The starting design is an antibody Fv modelled against a bacterial addiction module toxin of the HicA family.

Target: MSPRLRRLSGREVVRALGSFGFVVISIRGSHARMRRVLPEGSEQNLTIPLHRELDVGTLAAIYRQASQFVPPEQLKPIFYHR

Starting design: VH: QVQLQESGPGLVKPSETLSLTCTVSGFIVEIHSWHWVRQAPGKGLEWLGVIRPLGSTWYNTPFTSRLTISVDTSKNQFSLKLSSVTAADTAVYYCARFMVTYLDHWGQGTLVTVSS VL: EIVLTQSPDFQSVTPKEKVTITCRASQSVNNWLHWYQQKPDQSPKLLIKHAKTLNSGIPSRFSGSGSGTDFTLTINSLEAEDAATYYCQQSYSATLTFGQGTKLEIK

Co-folded model of the target and the binder:
């Protein structure tokens, strides 16, 4: 049985990812580009739709992409209900 | 310059609520995750919990029924309340900022003694 | 809960010698393992982040190695100011945990 995704806006996702060091570097249309530079200098990028309510498929896709950069166990409490 | 400063009563009676505030300067409190860590005299570091930018919290298992962490954005502060304290809760309490995956800035700590 | 076990608990060492402190995790934490130094009556200070990366301002005699479950903090040519307690800490889990600490005393 899969855990339930939270209902999150794009701005809420941006704020949550900010706590892991991602910074909005630009907004293009209704999307925010976020970037994190690791201590060794590598760059990590994410694009977040800024809609007031993200659908389940979009939110799941963001979770999967962010999981490449942030441990999934750190992301689960943010994206999923307890 | 970034500073975290713990404040609150240094003495708390058993069964009462321990209440501490961390004042944040140099950062906007609502954009970071904020942690509490404590250290009993002569003992190691014990992680208590976190409040995240969206207001969600996550507490270490032994504290889930007694711990509340909250944010006051108007004062740029976050706070800890620990209910029903005993002598085992005597410790130095630290507030800290979580950055990327580590705790990069720490307050100086404040000793709280639980005693009659 | 991810348990971090440090070794040794305590070590008395001579200046200029090499010191090695180990940290073992009960399950893999990949490279989300960090090292802190705490001197008496001070708050912890971040030394090494992501297993191997020196934090800004930390002397190069400190180094970290390892990944997964086995990690090492090394101090090459120990100095008197390195007398402190050292903690490893993992952030792979949403519940952060620290090792029990390793106290270094300088002879």
């Amino acid at each position: 049985m899969s855990p339930r995704l939270r209902r999150l806006s794009g701005r809420e996702v941006v704020r949550a990812l900010g706590s892991f060091g991602f910074v909005v570097i630009s907004i293009r249309g209704s999307h925010a580009r976020m970037r994190r530079v690791l201590p060794e200098g590598s760059e990590q990028n994410l694009t977040i739709p800024l809609h007031r309510e993200l659908d389940v498929g979009t939110l799941a896709a963001i979770y999967r992409q962010a999981s490449q950069f942030v441990p999934p166990e750190q992301l689960k409490p943010i994206f999923y209900h307890r | 310059q970034v500073q975290l400063q713990e404040s609150g009563p240094g003495l708390v009676k058993p069964s009462e609520t321990l209440s501490l505030t961390c004042t944040v300067s140099g950062f906007i409190v609502e954009i970071h995750s904020w942690h509490w860590v404590r250290q009993a005299p002569g003992k190691g570091l014990e992680w208590l919990g976190v409040i995240r930018p969206l207001g969600s919290t996550w507490y270490n298992t032994p504290f889930t029924s007694r711990l509340t962490i909250s944010v006051d954005t108007s004062k740029n502060q976050f706070s800890l309340k620990l209910s029903s304290v005993t002598a085992a809760d005597t410790a130095v309490y630290y507030c800290a900022r979580f950055m990327v995956t580590y705790l990069d800035h720490w307050g100086q700590g404040t000793l709280v003694t639980v005693s009659s | 809960e991810i348990v971090l076990t440090q070794s040794p608990d305590f070590q008395s060492v001579t200046p200029k010698e090499k010191v090695t402190i180990t940290c073992r995790a009960s399950q893999s934490v990949n490279n989300w393992l960090h090292w802190y130094q705490q001197k008496p009556d001070q708050s912890p200070k971040l030394l090494i982040k992501h297993a191997k990366t020196l934090n800004s301002g930390i002397p190069s005699r400190f180094s970290g190695s390892g990944s997964g479950t086995d990690f090492t903090l090394t101090i090459n040519s120990l100095e008197a100011e390195d007398a402190a307690t050292y903690y490893c800490q993992q952030s792979y889990s949403a519940t952060l945990t620290f090792g029990q600490g390793t106290k270094l005393e300088i002879k």

However plausible, the structures and binding effects described here are predictions, not measurements. Numbering is sequential along each chain, and binder residues are marked heavy or light.

In CDR-H2, heavy R52 and W58 meet target P77, heavy P53 rests on target S19, and heavy L54 lies against target E12 and R15. Heavy F98 in CDR-H3 contacts target F20. Light W32 covers target P71, while the backbones of light S91 and S93 hydrogen-bond to target Q74.

## Mutant 1: heavy F98I+Y102M

On this prediction, heavy F98I+Y102M would make binding much weaker. In the parent sequence, these CDR-H3 rings lie against target F20 and graze target P39, respectively. The mutant cannot be placed reliably, and neither mutation can be blamed alone.

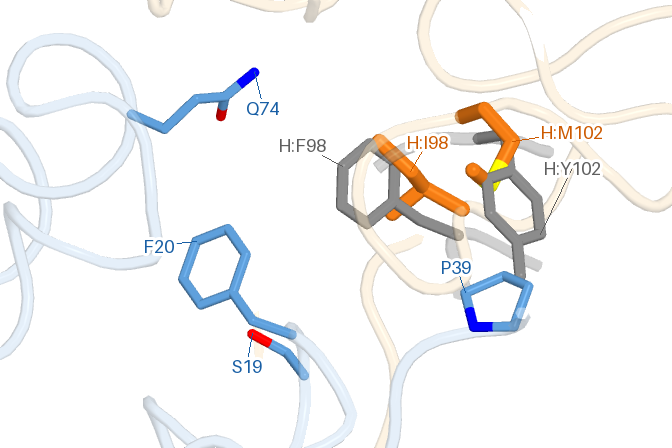
Heavy F98I+Y102M near target F20 and P39, with old side chains gray, new ones orange and target residues blue. These views use one predicted model apiece and draw its polar contacts as dashes; some don't hold up in repeat predictions, and the text doesn't count them.

## Mutant 2: heavy R52Y

Due to heavy R52Y, the predicted interaction is greatly reinforced. Both side chains contact target P77 and I78, but a neutral aromatic ring probably suits this nonpolar helical patch better than a flexible, charged arginine. The mutation joins the parent sequence.

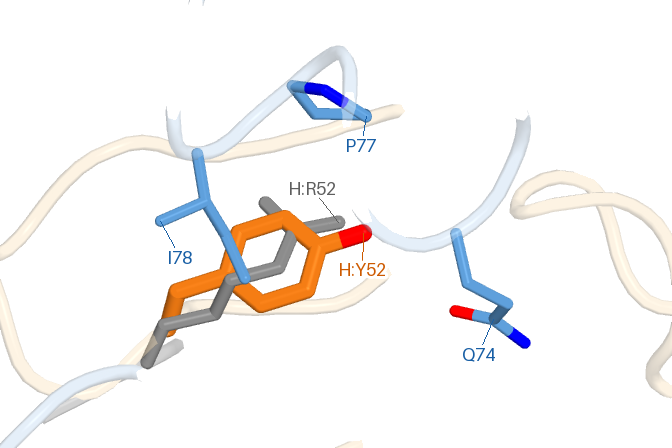
Heavy R52Y beside target Q74, P77 and I78.

## Mutant 3: light A94T

Taken on its own, light A94T appears to strongly disfavor modelled binding. In CDR-L3, threonine keeps alanine's contact with target P77 and hydrogen-bonds to the target E73 backbone. However, heavy P53 and L54 lose their contacts with target R15, suggesting that the larger residue shifts the fit.

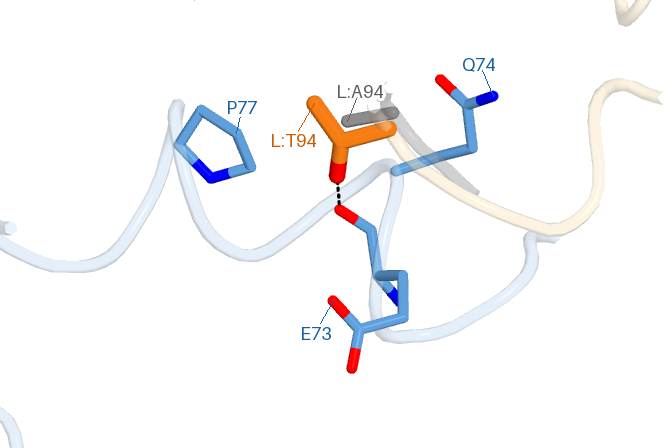
Light A94T beside target E73, Q74 and P77.

## Mutant 4: light A94I

The light A94I mutant's affinity is estimated to be far lower than that of the parent sequence. Isoleucine reaches target E73 as well as P77, but heavy W58 loses that proline. Polar and nonpolar replacements both fare badly, so size or branching is the likely problem.

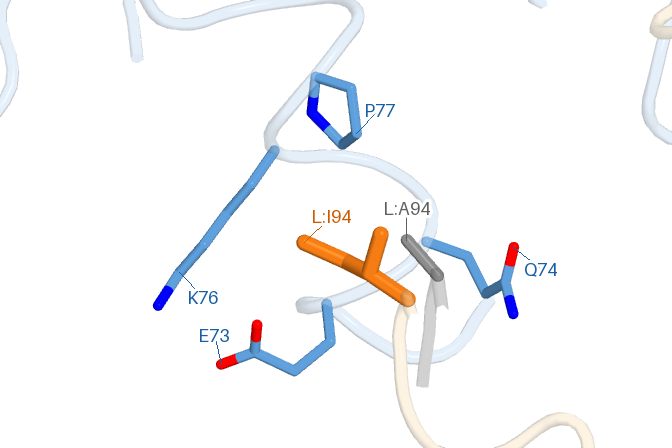
Light A94I near target E73, K76 and P77.

## Mutant 5: heavy F98M+M99Y

Of the parent sequence and the heavy F98M+M99Y mutant, the better predicted binder is the mutant. Heavy M98 only skims target S19, F20 and Q74, while heavy Y99 settles against target G21, which methionine merely brushed. Glycine's exposed backbone may suit a flat ring.

Heavy Y52 also gains a hydrogen bond to target Q74, though some contacts with target R15 and P71 are lost. Both mutations are kept, their separate contributions unknown.

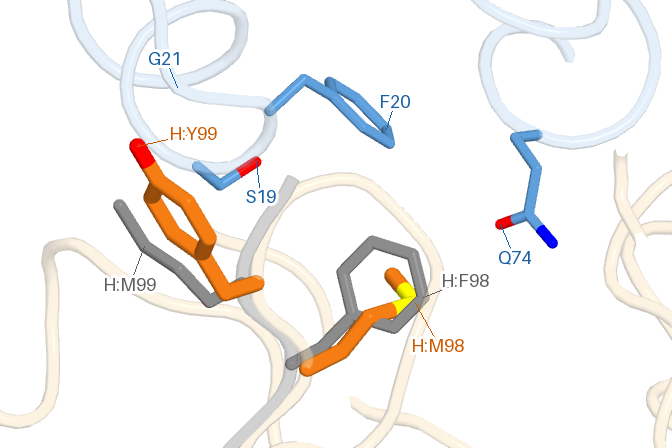
Heavy F98M+M99Y near target S19, F20, G21 and Q74.

## Mutant 6: heavy V100L + light S93G

If heavy V100L + light S93G goes ahead, the parent sequence is expected to remain the better binder. In CDR-H3, leucine keeps valine's contact with target R36 and adds target P39. Light G93 retains the backbone hydrogen bond to target Q74. These contacts do not explain the decline.

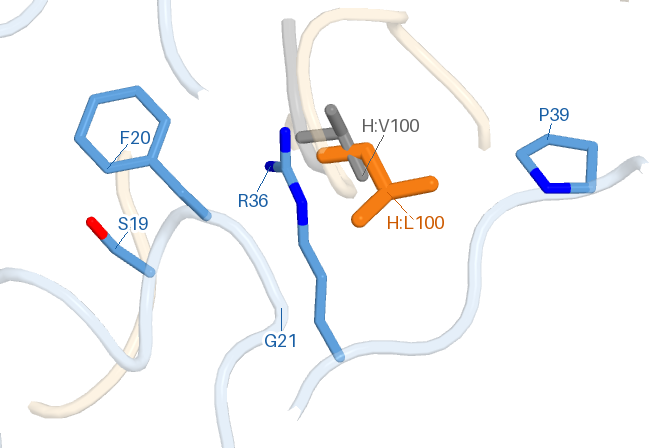
Heavy V100L near target F20, R36 and P39.

## Mutant 7: heavy L54K + light W32V

On this prediction, heavy L54K + light W32V would weaken binding sharply. No dependable bound structure emerges. Lysine puts a charge where leucine met target E12, and valine removes the CDR-L1 ring spanning target F69, V70 and P71. Either could be responsible.

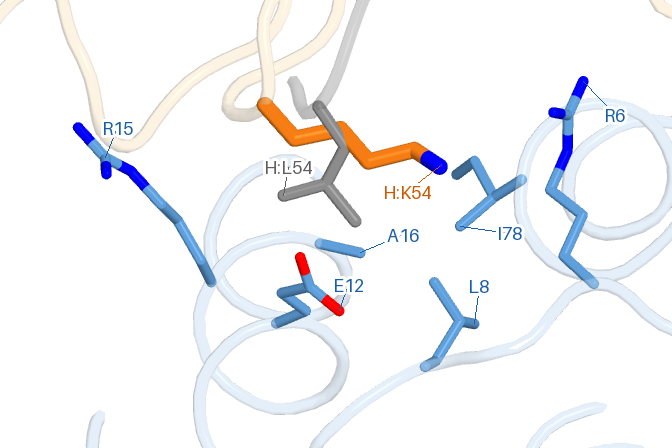
Heavy L54K near target R6, L8, E12 and R15.

## Mutant 8: heavy P53W+M98V

Due to heavy P53W+M98V, the computed interaction is severely undermined, and the mutant's placement is uncertain. Tryptophan may be too large for proline's spot against target S19. Valine, like isoleucine in mutant 1, branches near the backbone and may fit poorly beside target F20. Neither effect is isolated.

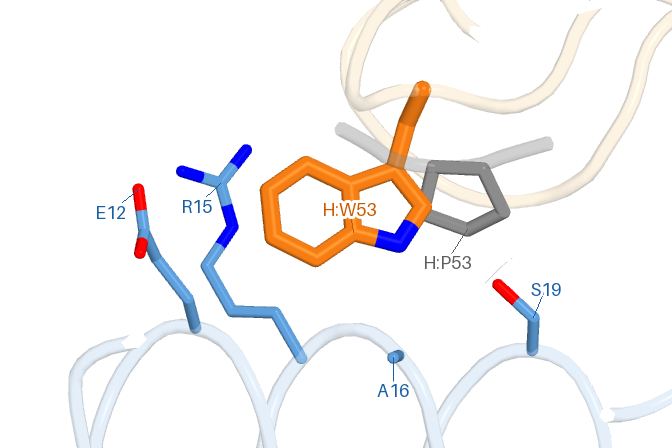
Heavy P53W near target R15, A16 and S19.

## Mutant 9: heavy L54R + light S91R

Taken together, heavy L54R + light S91R appear to strongly disfavor predicted binding. Long, charged side chains replace the leucine against target E12 and the serine whose backbone bonds to target Q74. Without a trustworthy model of the complex, their new contacts are unknown.

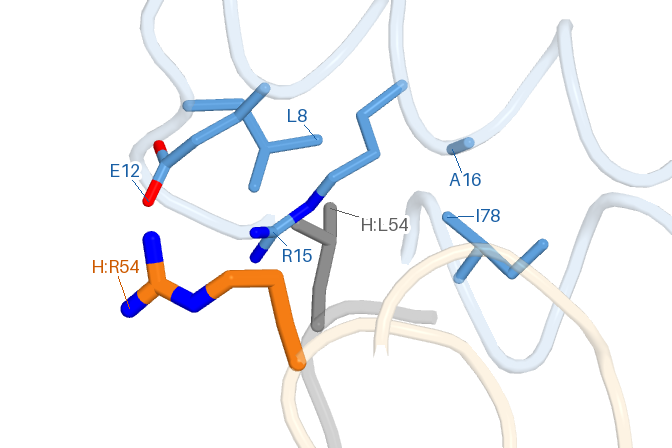
Heavy L54R laid onto the parent sequence's pose, near target L8, E12 and R15.

## Mutant 10: heavy S56Y + light K49Y

The affinity of the heavy S56Y + light K49Y mutant is estimated to be close to that of the parent sequence. In CDR-H2, heavy Y56 trades serine's hydrogen bond to the target P77 backbone for contact with target R6. In the framework, light Y49 meets target P39 more fully than lysine does.

Light A94 gains contact with target P77, but heavy Y52 loses its bond to target Q74. Gains and losses may cancel, and neither mutation is kept.

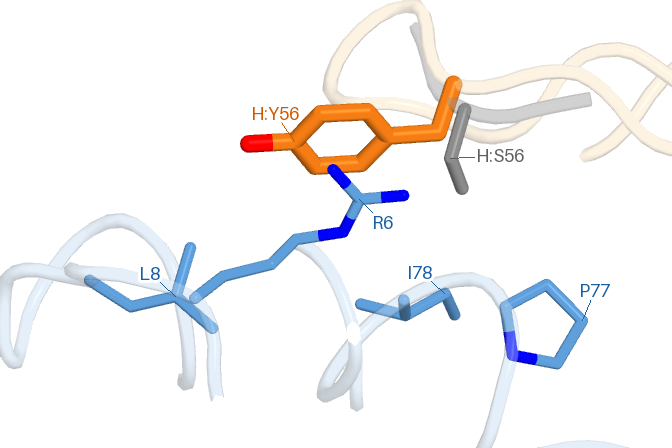
Heavy S56Y near target R6, P77 and I78.

## Mutant 11: heavy L54R

Between the parent sequence and heavy L54R, the better modelled binder is the parent sequence, by far. This mutation alone leaves no convincing bound arrangement, so it could account for mutant 9. Although leucine contacts the acidic target E12, target R6, R11 and R15 are nearby and may repel arginine, as they might lysine.

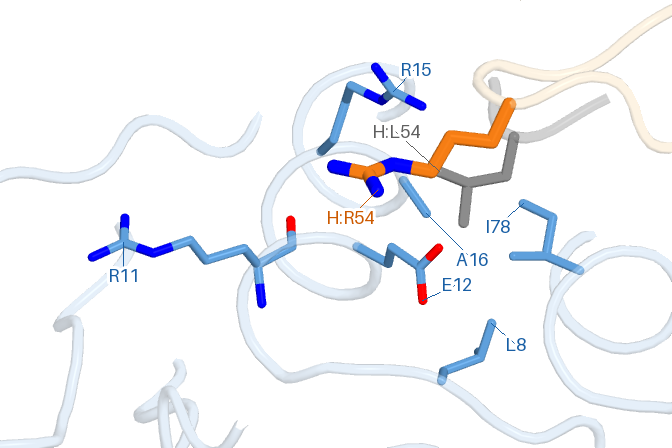
Heavy L54R laid onto the parent sequence's pose, near target R11, E12 and R15.

## Mutant 12: heavy I31N + light Y92D

If heavy I31N + light Y92D goes ahead, the parent sequence is predicted to be outperformed as a binder. In CDR-H1, heavy N31 still brushes target R15 and S19, though no longer G18. Light D92, like the tyrosine, only skirts target P71 and E73.

Elsewhere, heavy S56 gains a hydrogen bond to target R6. Polar residues may suit these edge positions, but the local contacts explain little. Both mutations are carried forward.

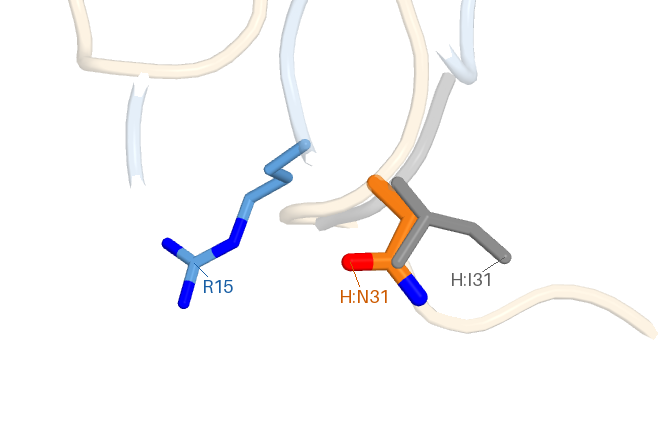
Heavy I31N beside target R15.

## Mutant 13: heavy Y52D + light D92Y

On this prediction, heavy Y52D + light D92Y would make binding weaker. Heavy D52 still touches target I78 but loses target P77 and the hydrogen bond to target Q74. The restored light Y92 remains peripheral. Losing the heavy Y52 ring is a plausible cause, though the reversion may contribute.

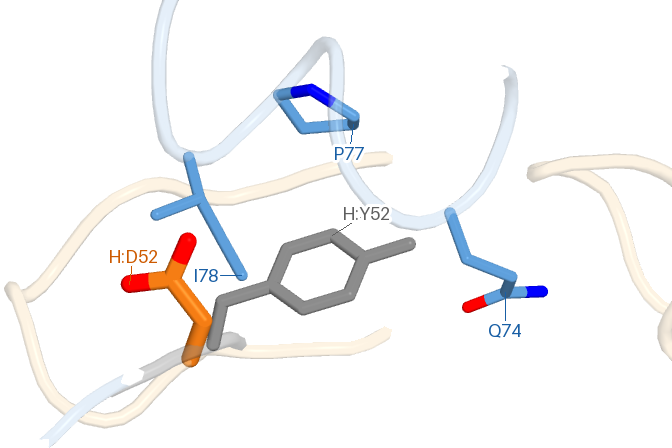
Heavy Y52D beside target Q74, P77 and I78.

## Mutant 14: heavy S33N + light S91G

Due to heavy S33N + light S91G, the modelled interaction is undermined. In CDR-H1, heavy N33 turns a faint contact with target S19 into a hydrogen bond, and light G91 keeps its backbone bond to target Q74. However, heavy V100 loses its backbone bond to target S19 and its contact with target F20, and heavy S56 loses its bond to target R6.

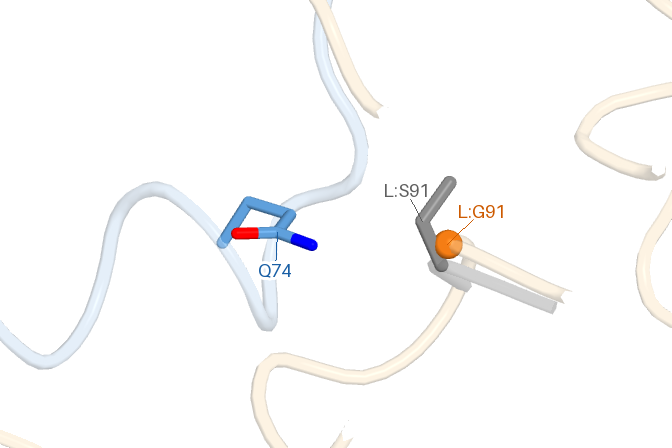
Light S91G beside target Q74.

## Mutant 15: heavy S33N

Taken on its own, heavy S33N appears to disfavor computed binding. The hydrogen bond to target S19 forms again, but heavy S56 again loses its bond to target R6, and heavy T101 leaves target F20. Asparagine may make its bond at the expense of the surrounding fit.

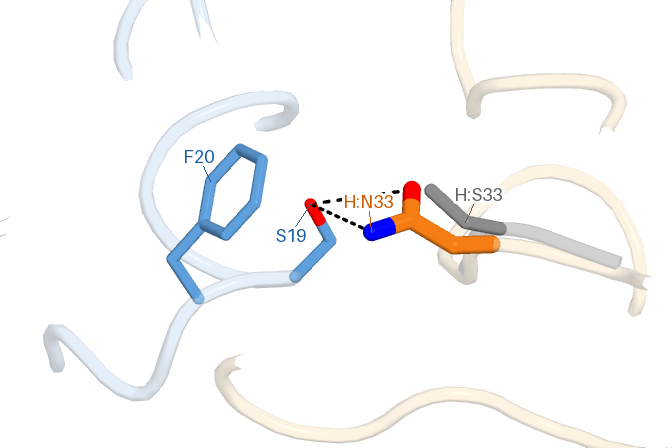
Heavy S33N beside target S19 and F20.

## Mutant 16: light S91G+D92L

The light S91G+D92L mutant's affinity is estimated to be about that of the parent sequence. Glycine preserves the backbone bond to target Q74, and leucine engages target P71 more fully than aspartate. Elsewhere, contacts are gained with target R15 and L8 and lost with target F20 and V70, perhaps balancing out. Neither mutation is kept.

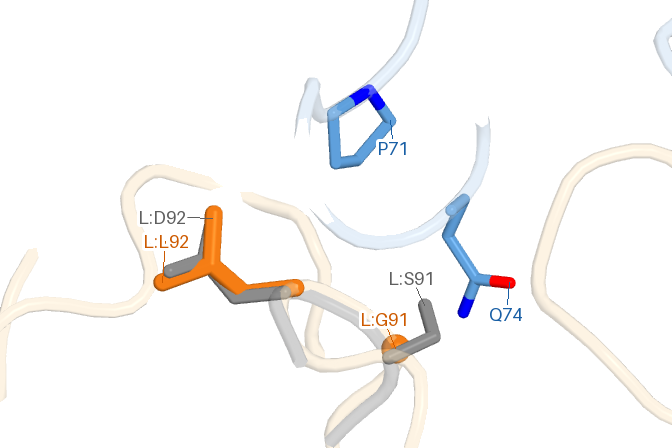
Light S91G+D92L beside target P71 and Q74.

## What the predictions favor

The best design carries heavy I31N+R52Y+F98M+M99Y and light Y92D, and is predicted to bind far better than the starting design.

Final design: VH: QVQLQESGPGLVKPSETLSLTCTVSGFIVENHSWHWVRQAPGKGLEWLGVIYPLGSTWYNTPFTSRLTISVDTSKNQFSLKLSSVTAADTAVYYCARMYVTYLDHWGQGTLVTVSS VL: EIVLTQSPDFQSVTPKEKVTITCRASQSVNNWLHWYQQKPDQSPKLLIKHAKTLNSGIPSRFSGSGSGTDFTLTINSLEAEDAATYYCQQSDSATLTFGQGTKLEIK

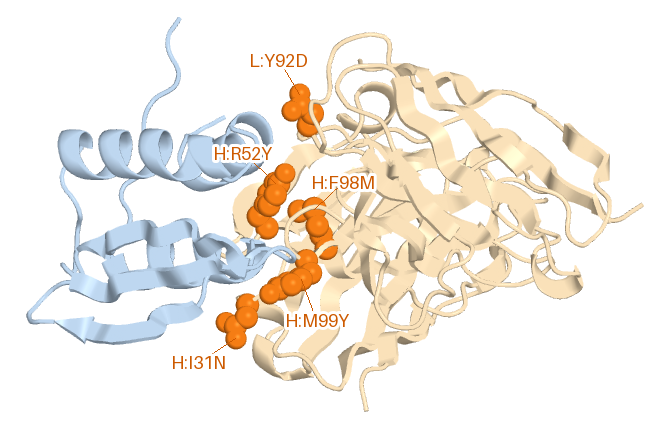
The final complex, with the target pale blue, the binder pale orange and side chains that differ from the start as orange spheres.

The clearest predicted preference is tyrosine at heavy 52, covering target P77 and I78 within hydrogen-bonding reach of Q74. The best model also places heavy W58 against target P77 and R82, and light W32 across target F69, V70 and P71. Heavy M98 and Y99 are favored as a pair near target F20 and G21, as are heavy N31 and light D92 at the edges.

Hydrogen bonds complete the fit: heavy S56 to target R6 and the P77 backbone, the heavy V100 backbone to target S19, and the light 91 and 93 backbones to target Q74.

The predictions favor keeping leucine over a positive residue at heavy 54, alanine over branched residues at light 94, and serine over asparagine at heavy 33. At the latter two positions, an added contact comes with losses elsewhere and weaker predicted binding.